# Side-chain replacements in a nanobody against a RatA family toxin

The target, a type II toxin-antitoxin system RatA family toxin from a Gammaproteobacteria bacterium: MEYFEKTINIDEPVENIYSVIANINHYPDFLPYCISTTIMSIDNDIITARINFDFYRMKISICTKNKNTKNESIQMKLIDGPFSKFNAVWLFSETTSSSTQIKYSMEFTVLNPLIALLIKKNINTFIEKFIEAFRRQIKSQRN

The starting binder, a 113-residue nanobody: EVQLVESGGGVVQPGGSLRLSCVASRITDDFNLMAWYRQTPGNQRDWLATISDSGIKNYADSVKGRFTVSRDNAKNTVYLQMNSLRPEDTALYYCRDFSDGYWGQGTLVTVSS

Here is the predicted structure of the unmutated complex.
Amino acid sequence: MEYFEKTINIDEPVENIYSVIANINHYPDFLPYCISTTIMSIDNDIITARINFDFYRMKISICTKNKNTKNESIQMKLIDGPFSKFNAVWLFSETTSSSTQIKYSMEFTVLNPLIALLIKKNINTFIEKFIEAFRRQIKSQRN
Amino acid sequence: EVQLVESGGGVVQPGGSLRLSCVASRITDDFNLMAWYRQTPGNQRDWLATISDSGIKNYADSVKGRFTVSRDNAKNTVYLQMNSLRPEDTALYYCRDFSDGYWGQGTLVTVSS
């Protein structure tokens, strides 16, 4: 069982941040390594989506079931992917009317040893690239 | 409708420990996110800790290392173990269910010498 958490502070109102992070349809437009996404179903506040990544010619496909609580949280659970277990939680807290703290927590178990090695060696780099991509996208969506 | 009842508050000396309980009338088995907050007079509620149904835990920096959140789903109960208590931990402590947005009525913790 691997566990990862990160605290991120962004000088934006929570609505601007949440709308970008929750909108999986647009991930291929800006998120590094993301080649495609598919919304498979929406049932009230529960969304099932598939996200396809290409990490250094290693293709990884993840299907998750997500519960969105607007501007407060996103809870993610695995349906299908290279994991025997995967759960994640995004927490959003406005620190001021124009600043937000995000806490991201993830637990996972990877059965494929090549994928596990890739993640273990590179997770901090992947996270930093994802954070930077999110920051840029959030800034560009200030409308 | 979900009802939340906090208990376990009381008066304790600095450095002491208390365990708070939050009993819910119903806890869903999926996507249940429970949290602890506290409030002092004249201030907004401060977030302290969160626990998911899978057991993912998060803590505010002010309590990390001193407080531990846990849950017993068979009893529909969430706990907050508070160690190394300080006078600034004196507050009304609330439980929250993010899934339905409900709050409990609170349990008072007083840390004084």

The site lay across target strands, where hydrophobic V89 and L91 sat among polar and charged residues, including K65, K67, E72, Q75, K77 and K103. The nanobody met it with its CDR loops and part of its framework. Numbering is sequential along each chain, not by an antibody scheme, and residues below are the binder's unless called the target's.

No experiments stand behind these structures or outcomes; all are predictions. Each mutant was built on, and compared with, the best design so far, called the working design.

## D30N/L33V/T50I

D30N/L33V/T50I gave a far worse predicted binder. D30 had formed a salt bridge with target K77, while L33 had covered target Q75 and V89, and T50 target L91. The mutant could not be placed reliably, so no new contacts explained the loss.

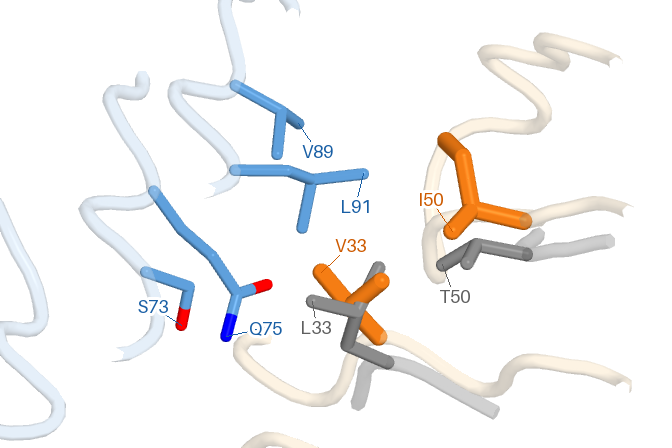
L33V/T50I near target S73, Q75, V89 and L91, with old side chains gray, new ones orange and target residues blue. Only one of the repeated predictions is pictured each time, with dashes for its possible hydrogen bonds; only those that persist from model to model count as bonds in the text.

## F98A

Carrying F98A, the binder was predicted to attach more firmly. In CDR3, F98 had only grazed target T69, E72 and S73, so little packing was sacrificed. Removing the ring may have let the loop settle, since S99 gained a hydrogen bond to target Q75. This became the working design.

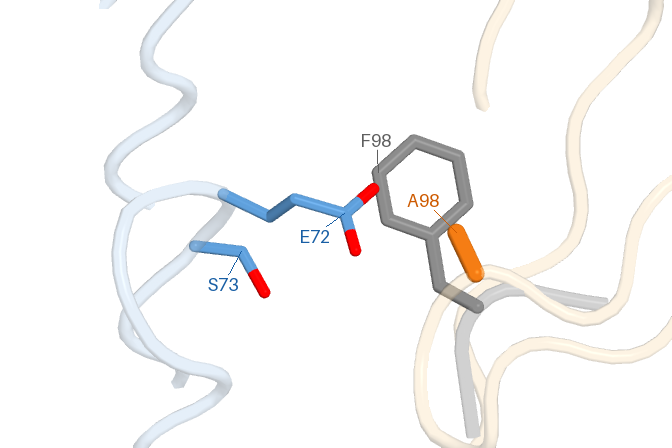
F98A beside target E72 and S73.

## F31N/N32S/N58S

F31N/N32S/N58S, placed in the working design, shifted predicted binding sharply for the worse. In CDR1, F31 had rested against target I46, K65, N66, K67, Q75 and K77. Losing that broad aromatic contact was a plausible cause, but three residues changed and no dependable pose emerged.

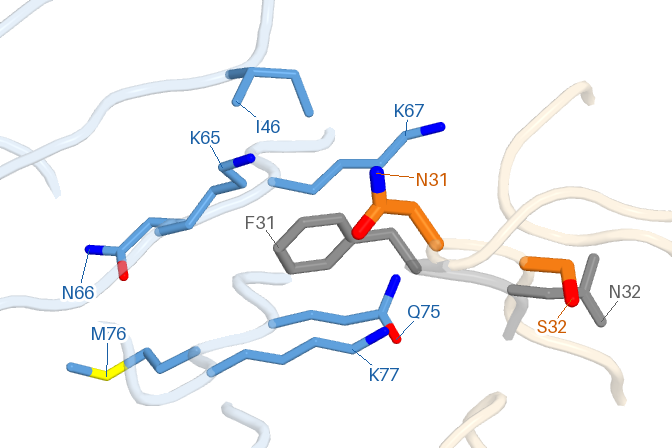
F31N/N32S among target I46, K65, N66, K67, Q75 and K77.

## N58V/S99Y/D100N

Versus the working design, N58V/S99Y/D100N was predicted to bind better. In CDR2, V58 gave up a hydrogen bond to target S105 but packed against target K103 as well as L91. Y99 left target Q75 to lean on K67, whose salt bridge with D100 disappeared, and D30 gained a bridge to target K65. Added packing may have outweighed the lost polar bonds. All three replacements were kept.

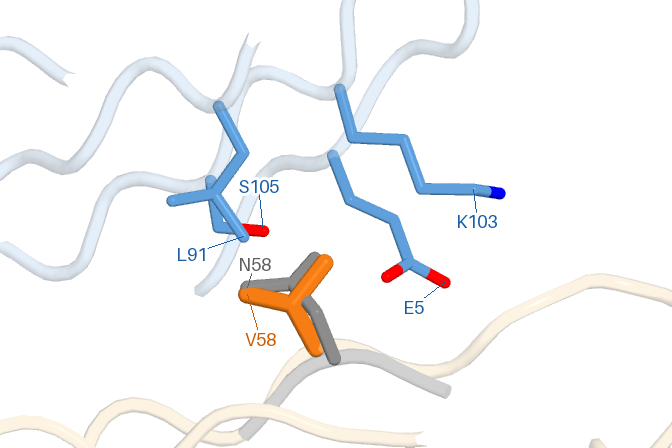
N58V near target E5, L91, K103 and S105.

## L33F/Y59F/R96N

L33F/Y59F/R96N made a far worse binder in the prediction. It removed the charge that paired R96 with target E72 and put a bulky ring where L33 had met target Q75. Either could have hurt, but without a trustworthy pose the cause remained open.

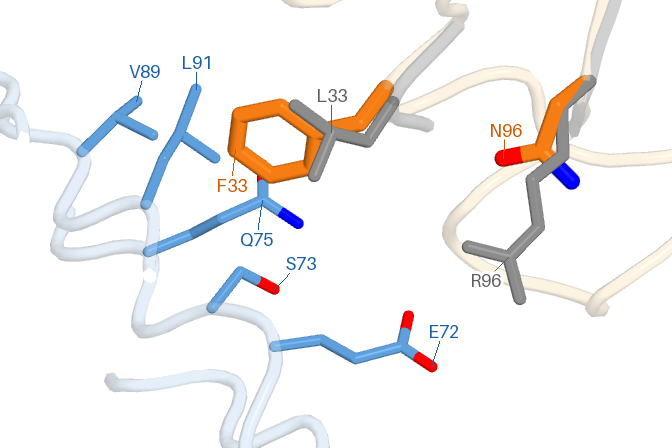
L33F/R96N laid onto the earlier design's pose, near target E72, S73, Q75, V89 and L91.

## T50I/D53E/Y99D

With T50I/D53E/Y99D, the binder was expected to hold less firmly. I50 still touched target L91, E53 still paired with target K77, and D99 added a hydrogen bond to target Q75. The cost perhaps arose in CDR1, where D30 lost its salt bridge to target K77 and F31 its backbone bond to target Q75.

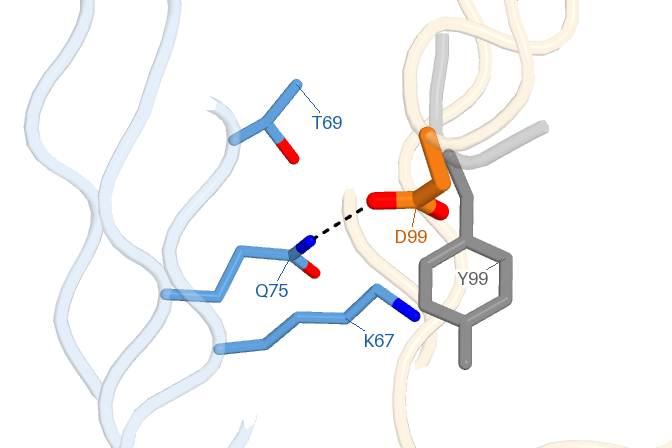
Y99D beside target K67, T69 and Q75.

## D30S/S54L/Y59R

Introducing D30S/S54L/Y59R moved computed binding unfavorably. S30 offered a hydrogen bond to target K77 in place of salt bridges to both K65 and K77, and L54 contacted target K77 instead of N87. A neutral residue at 30 probably suited these lysines less well.

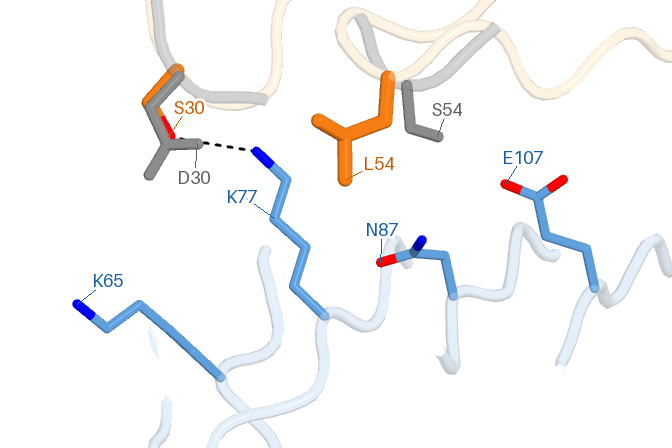
D30S/S54L near target K65, K77, N87 and E107.

## D30E/V58I/Y99S

Compared with the working design, D30E/V58I/Y99S bound better in the model. The longer E30 both packed and paired with target K65. I58, larger by one carbon, reached target V89 and S105 besides L91 and K103, apparently covering the hydrophobic patch more fully. The restored S99 made little contact, while D53 and S54 gained hydrogen bonds to target Q75 and E107, respectively. This mutant became the working design.

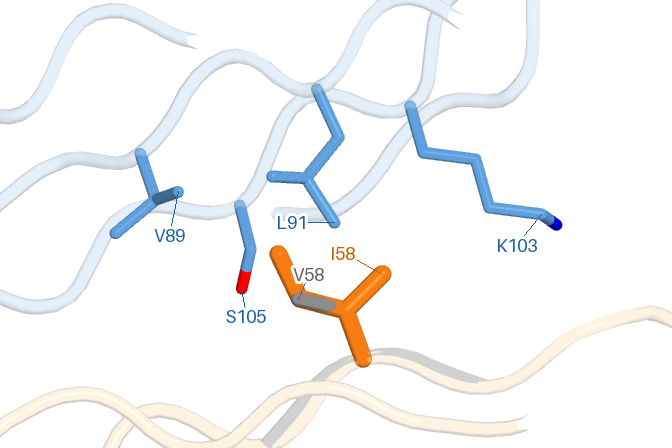
V58I against target V89, L91, K103 and S105.

## E30D/T50H/R96T

E30D/T50H/R96T yielded a worse predicted binder. D30 paired with target K65 and K77, and H50 stayed on target L91, but T96 could not replace arginine's salt bridge to target E72. That loss may have contributed, along with hydrogen bonds lost by D53 and S54.

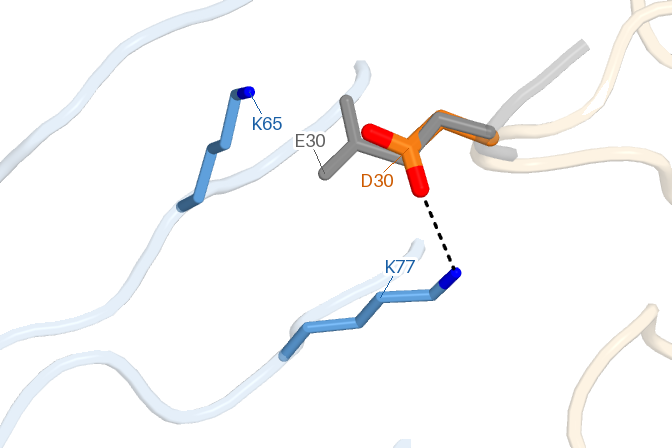
E30D beside target K65 and K77.

## N32G/L33I/S52G

Bearing N32G/L33I/S52G, the binder was predicted to attach far less firmly. N32's backbone bond to target Q75 vanished, neither glycine made steady contact, and I33 missed the target V89 that leucine had reached. Looser loops and altered side-chain branching were both possible causes.

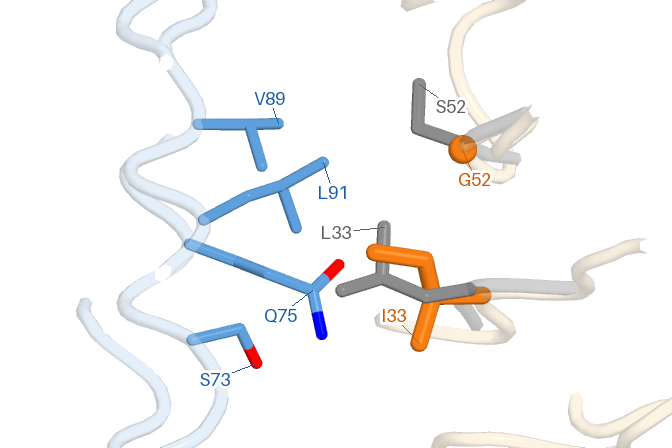
L33I/S52G near target S73, Q75, V89 and L91.

## N32T/T50L/I56W

In the working design, N32T/T50L/I56W shifted modelled binding strongly downward. W56 spread onto target S105 and M106, and L50 remained on target L91. However, T32 lost the backbone bond to target Q75, and D61 approached the like-charged target E5. The added bulk may have displaced the binder.

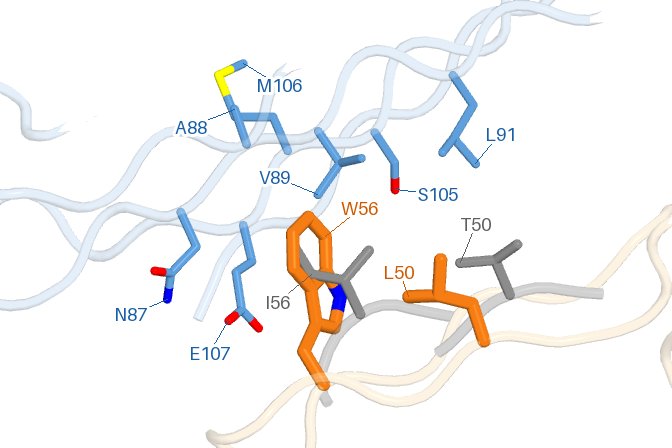
T50L/I56W over target N87, V89, L91, S105, M106 and E107.

## D53S/Y59R/S99R

Against the working design, D53S/Y59R/S99R was computed to bind far worse. S53 reduced the salt bridge with target K77 to a hydrogen bond, R59 lost the backbone bond to target K103, and R99 brought positive charge beside target K67. This lysine-rich surface likely disfavored the more positive binder.

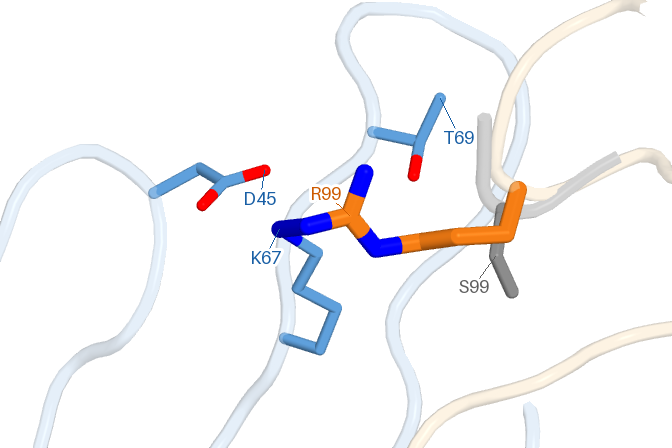
S99R near target D45, K67 and T69.

## L33Y

L33Y alone produced a far worse predicted binder. Tyrosine packed against and hydrogen-bonded to target S73, abandoning leucine's contacts with target Q75 and V89, and S54 lost its bond to target E107. The ring seemed a poor fit for the space leucine had filled.

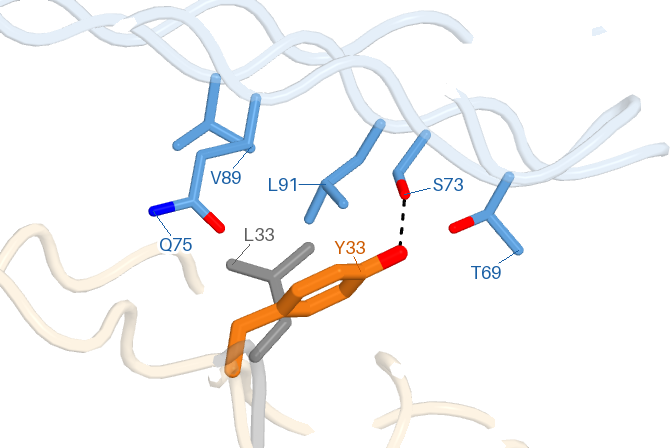
L33Y among target T69, S73, Q75, V89 and L91.

## Y59Q/A98F/S99L

Carrying Y59Q/A98F/S99L, the binder was expected to grip less firmly. L99 lay against target K67, but the returning F98 again only brushed the surface, and Q59 lost the backbone bond to target K103. The result fitted the earlier preference for alanine at 98, without isolating it.

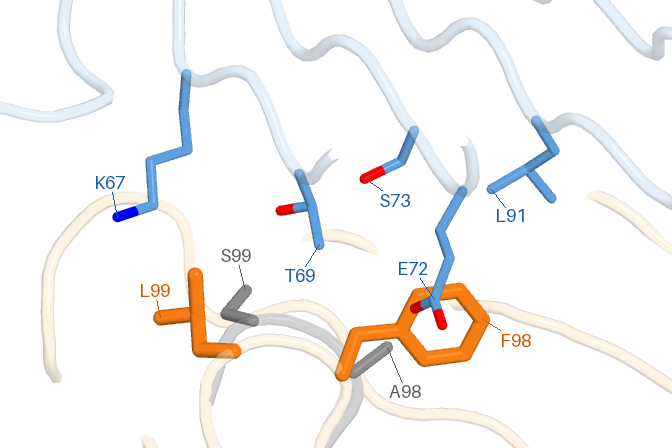
A98F/S99L near target K67, T69, E72, S73 and L91.

## D53R

Placing D53R in the working design shifted predicted binding unfavorably. Aspartate had hydrogen-bonded to target Q75 and paired with K77, whereas arginine found no lasting partner, probably because that lysine repelled it. New salt bridges from D29 and E30 to target K67 and K77 did not compensate.

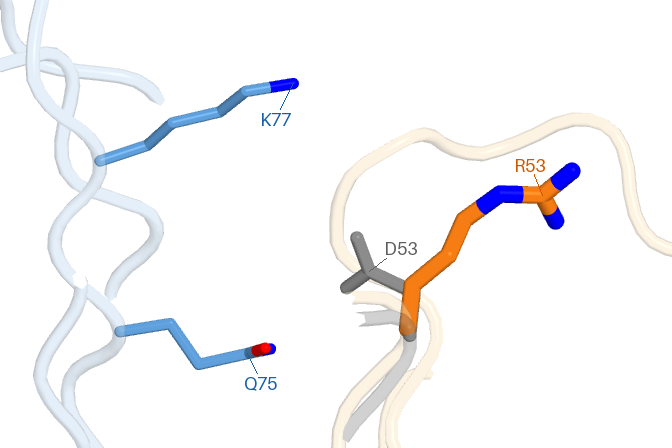
D53R beside target Q75 and K77.

## I56L/I58T/A98Y

Relative to the working design, I56L/I58T/A98Y bound far worse in the prediction. L56 and Y98 both gained packing, but T58 let go of target V89 and L91 while hydrogen-bonding to S105. Uncovering the hydrophobic patch, or restoring a ring at 98, could have outweighed those gains.

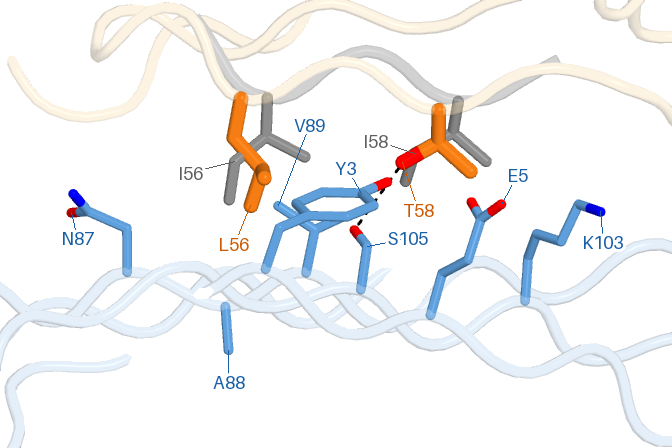
I56L/I58T near target Y3, N87, A88, V89, K103 and S105.

## D53N/S54N/Y59F

D53N/S54N/Y59F was a worse binder by prediction. Neutral N53 lost hold of target Q75 and K77, and F59 lacked the backbone bond to target K103. N54's new hydrogen bonds to target K77 and N87 apparently could not make up the difference.

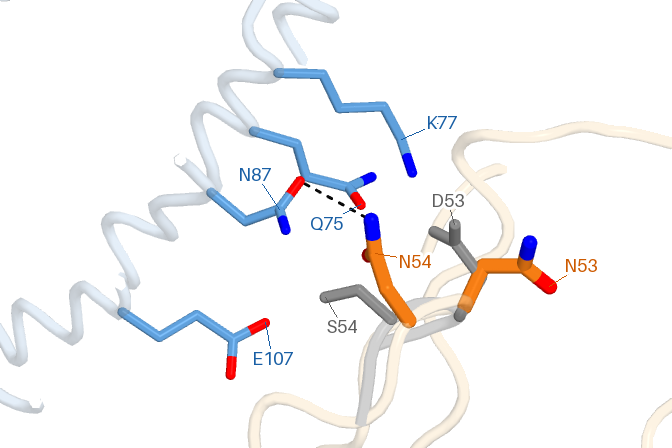
D53N/S54N near target Q75, K77, N87 and E107.

## D30E/N58I/F98A/D100N

The best design carried these four net replacements and was predicted to bind far better than the start, with a confidently modelled interface.

Its sequence: EVQLVESGGGVVQPGGSLRLSCVASRITDEFNLMAWYRQTPGNQRDWLATISDSGIKIYADSVKGRFTVSRDNAKNTVYLQMNSLRPEDTALYYCRDASNGYWGQGTLVTVSS

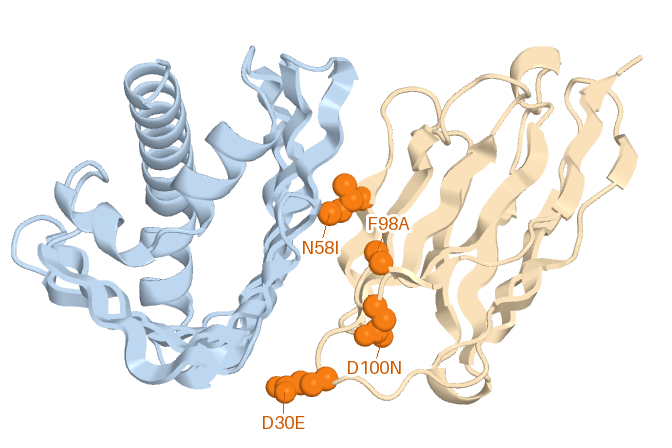
The whole final complex, with the target pale blue, the binder pale orange and side chains differing from the start as orange spheres.

## What the target wanted

The predictions favored aliphatic cover over target V89 and L91, supplied by L33, I56 and I58, and an aromatic F31 against the target's K65 to K67 stretch. Around this packing they favored complementary charges: E30 for target K65, D53 for target K77 and R96 for target E72. N32, S54 and Y59 added hydrogen bonds, and a small residue suited position 98.

Single replacements supported L33, D53 and A98 most directly; the other preferences were inferred from combined changes. The predictions argued against rings at 33 or 98, polar residues at 58, and positive charge facing the target's lysines.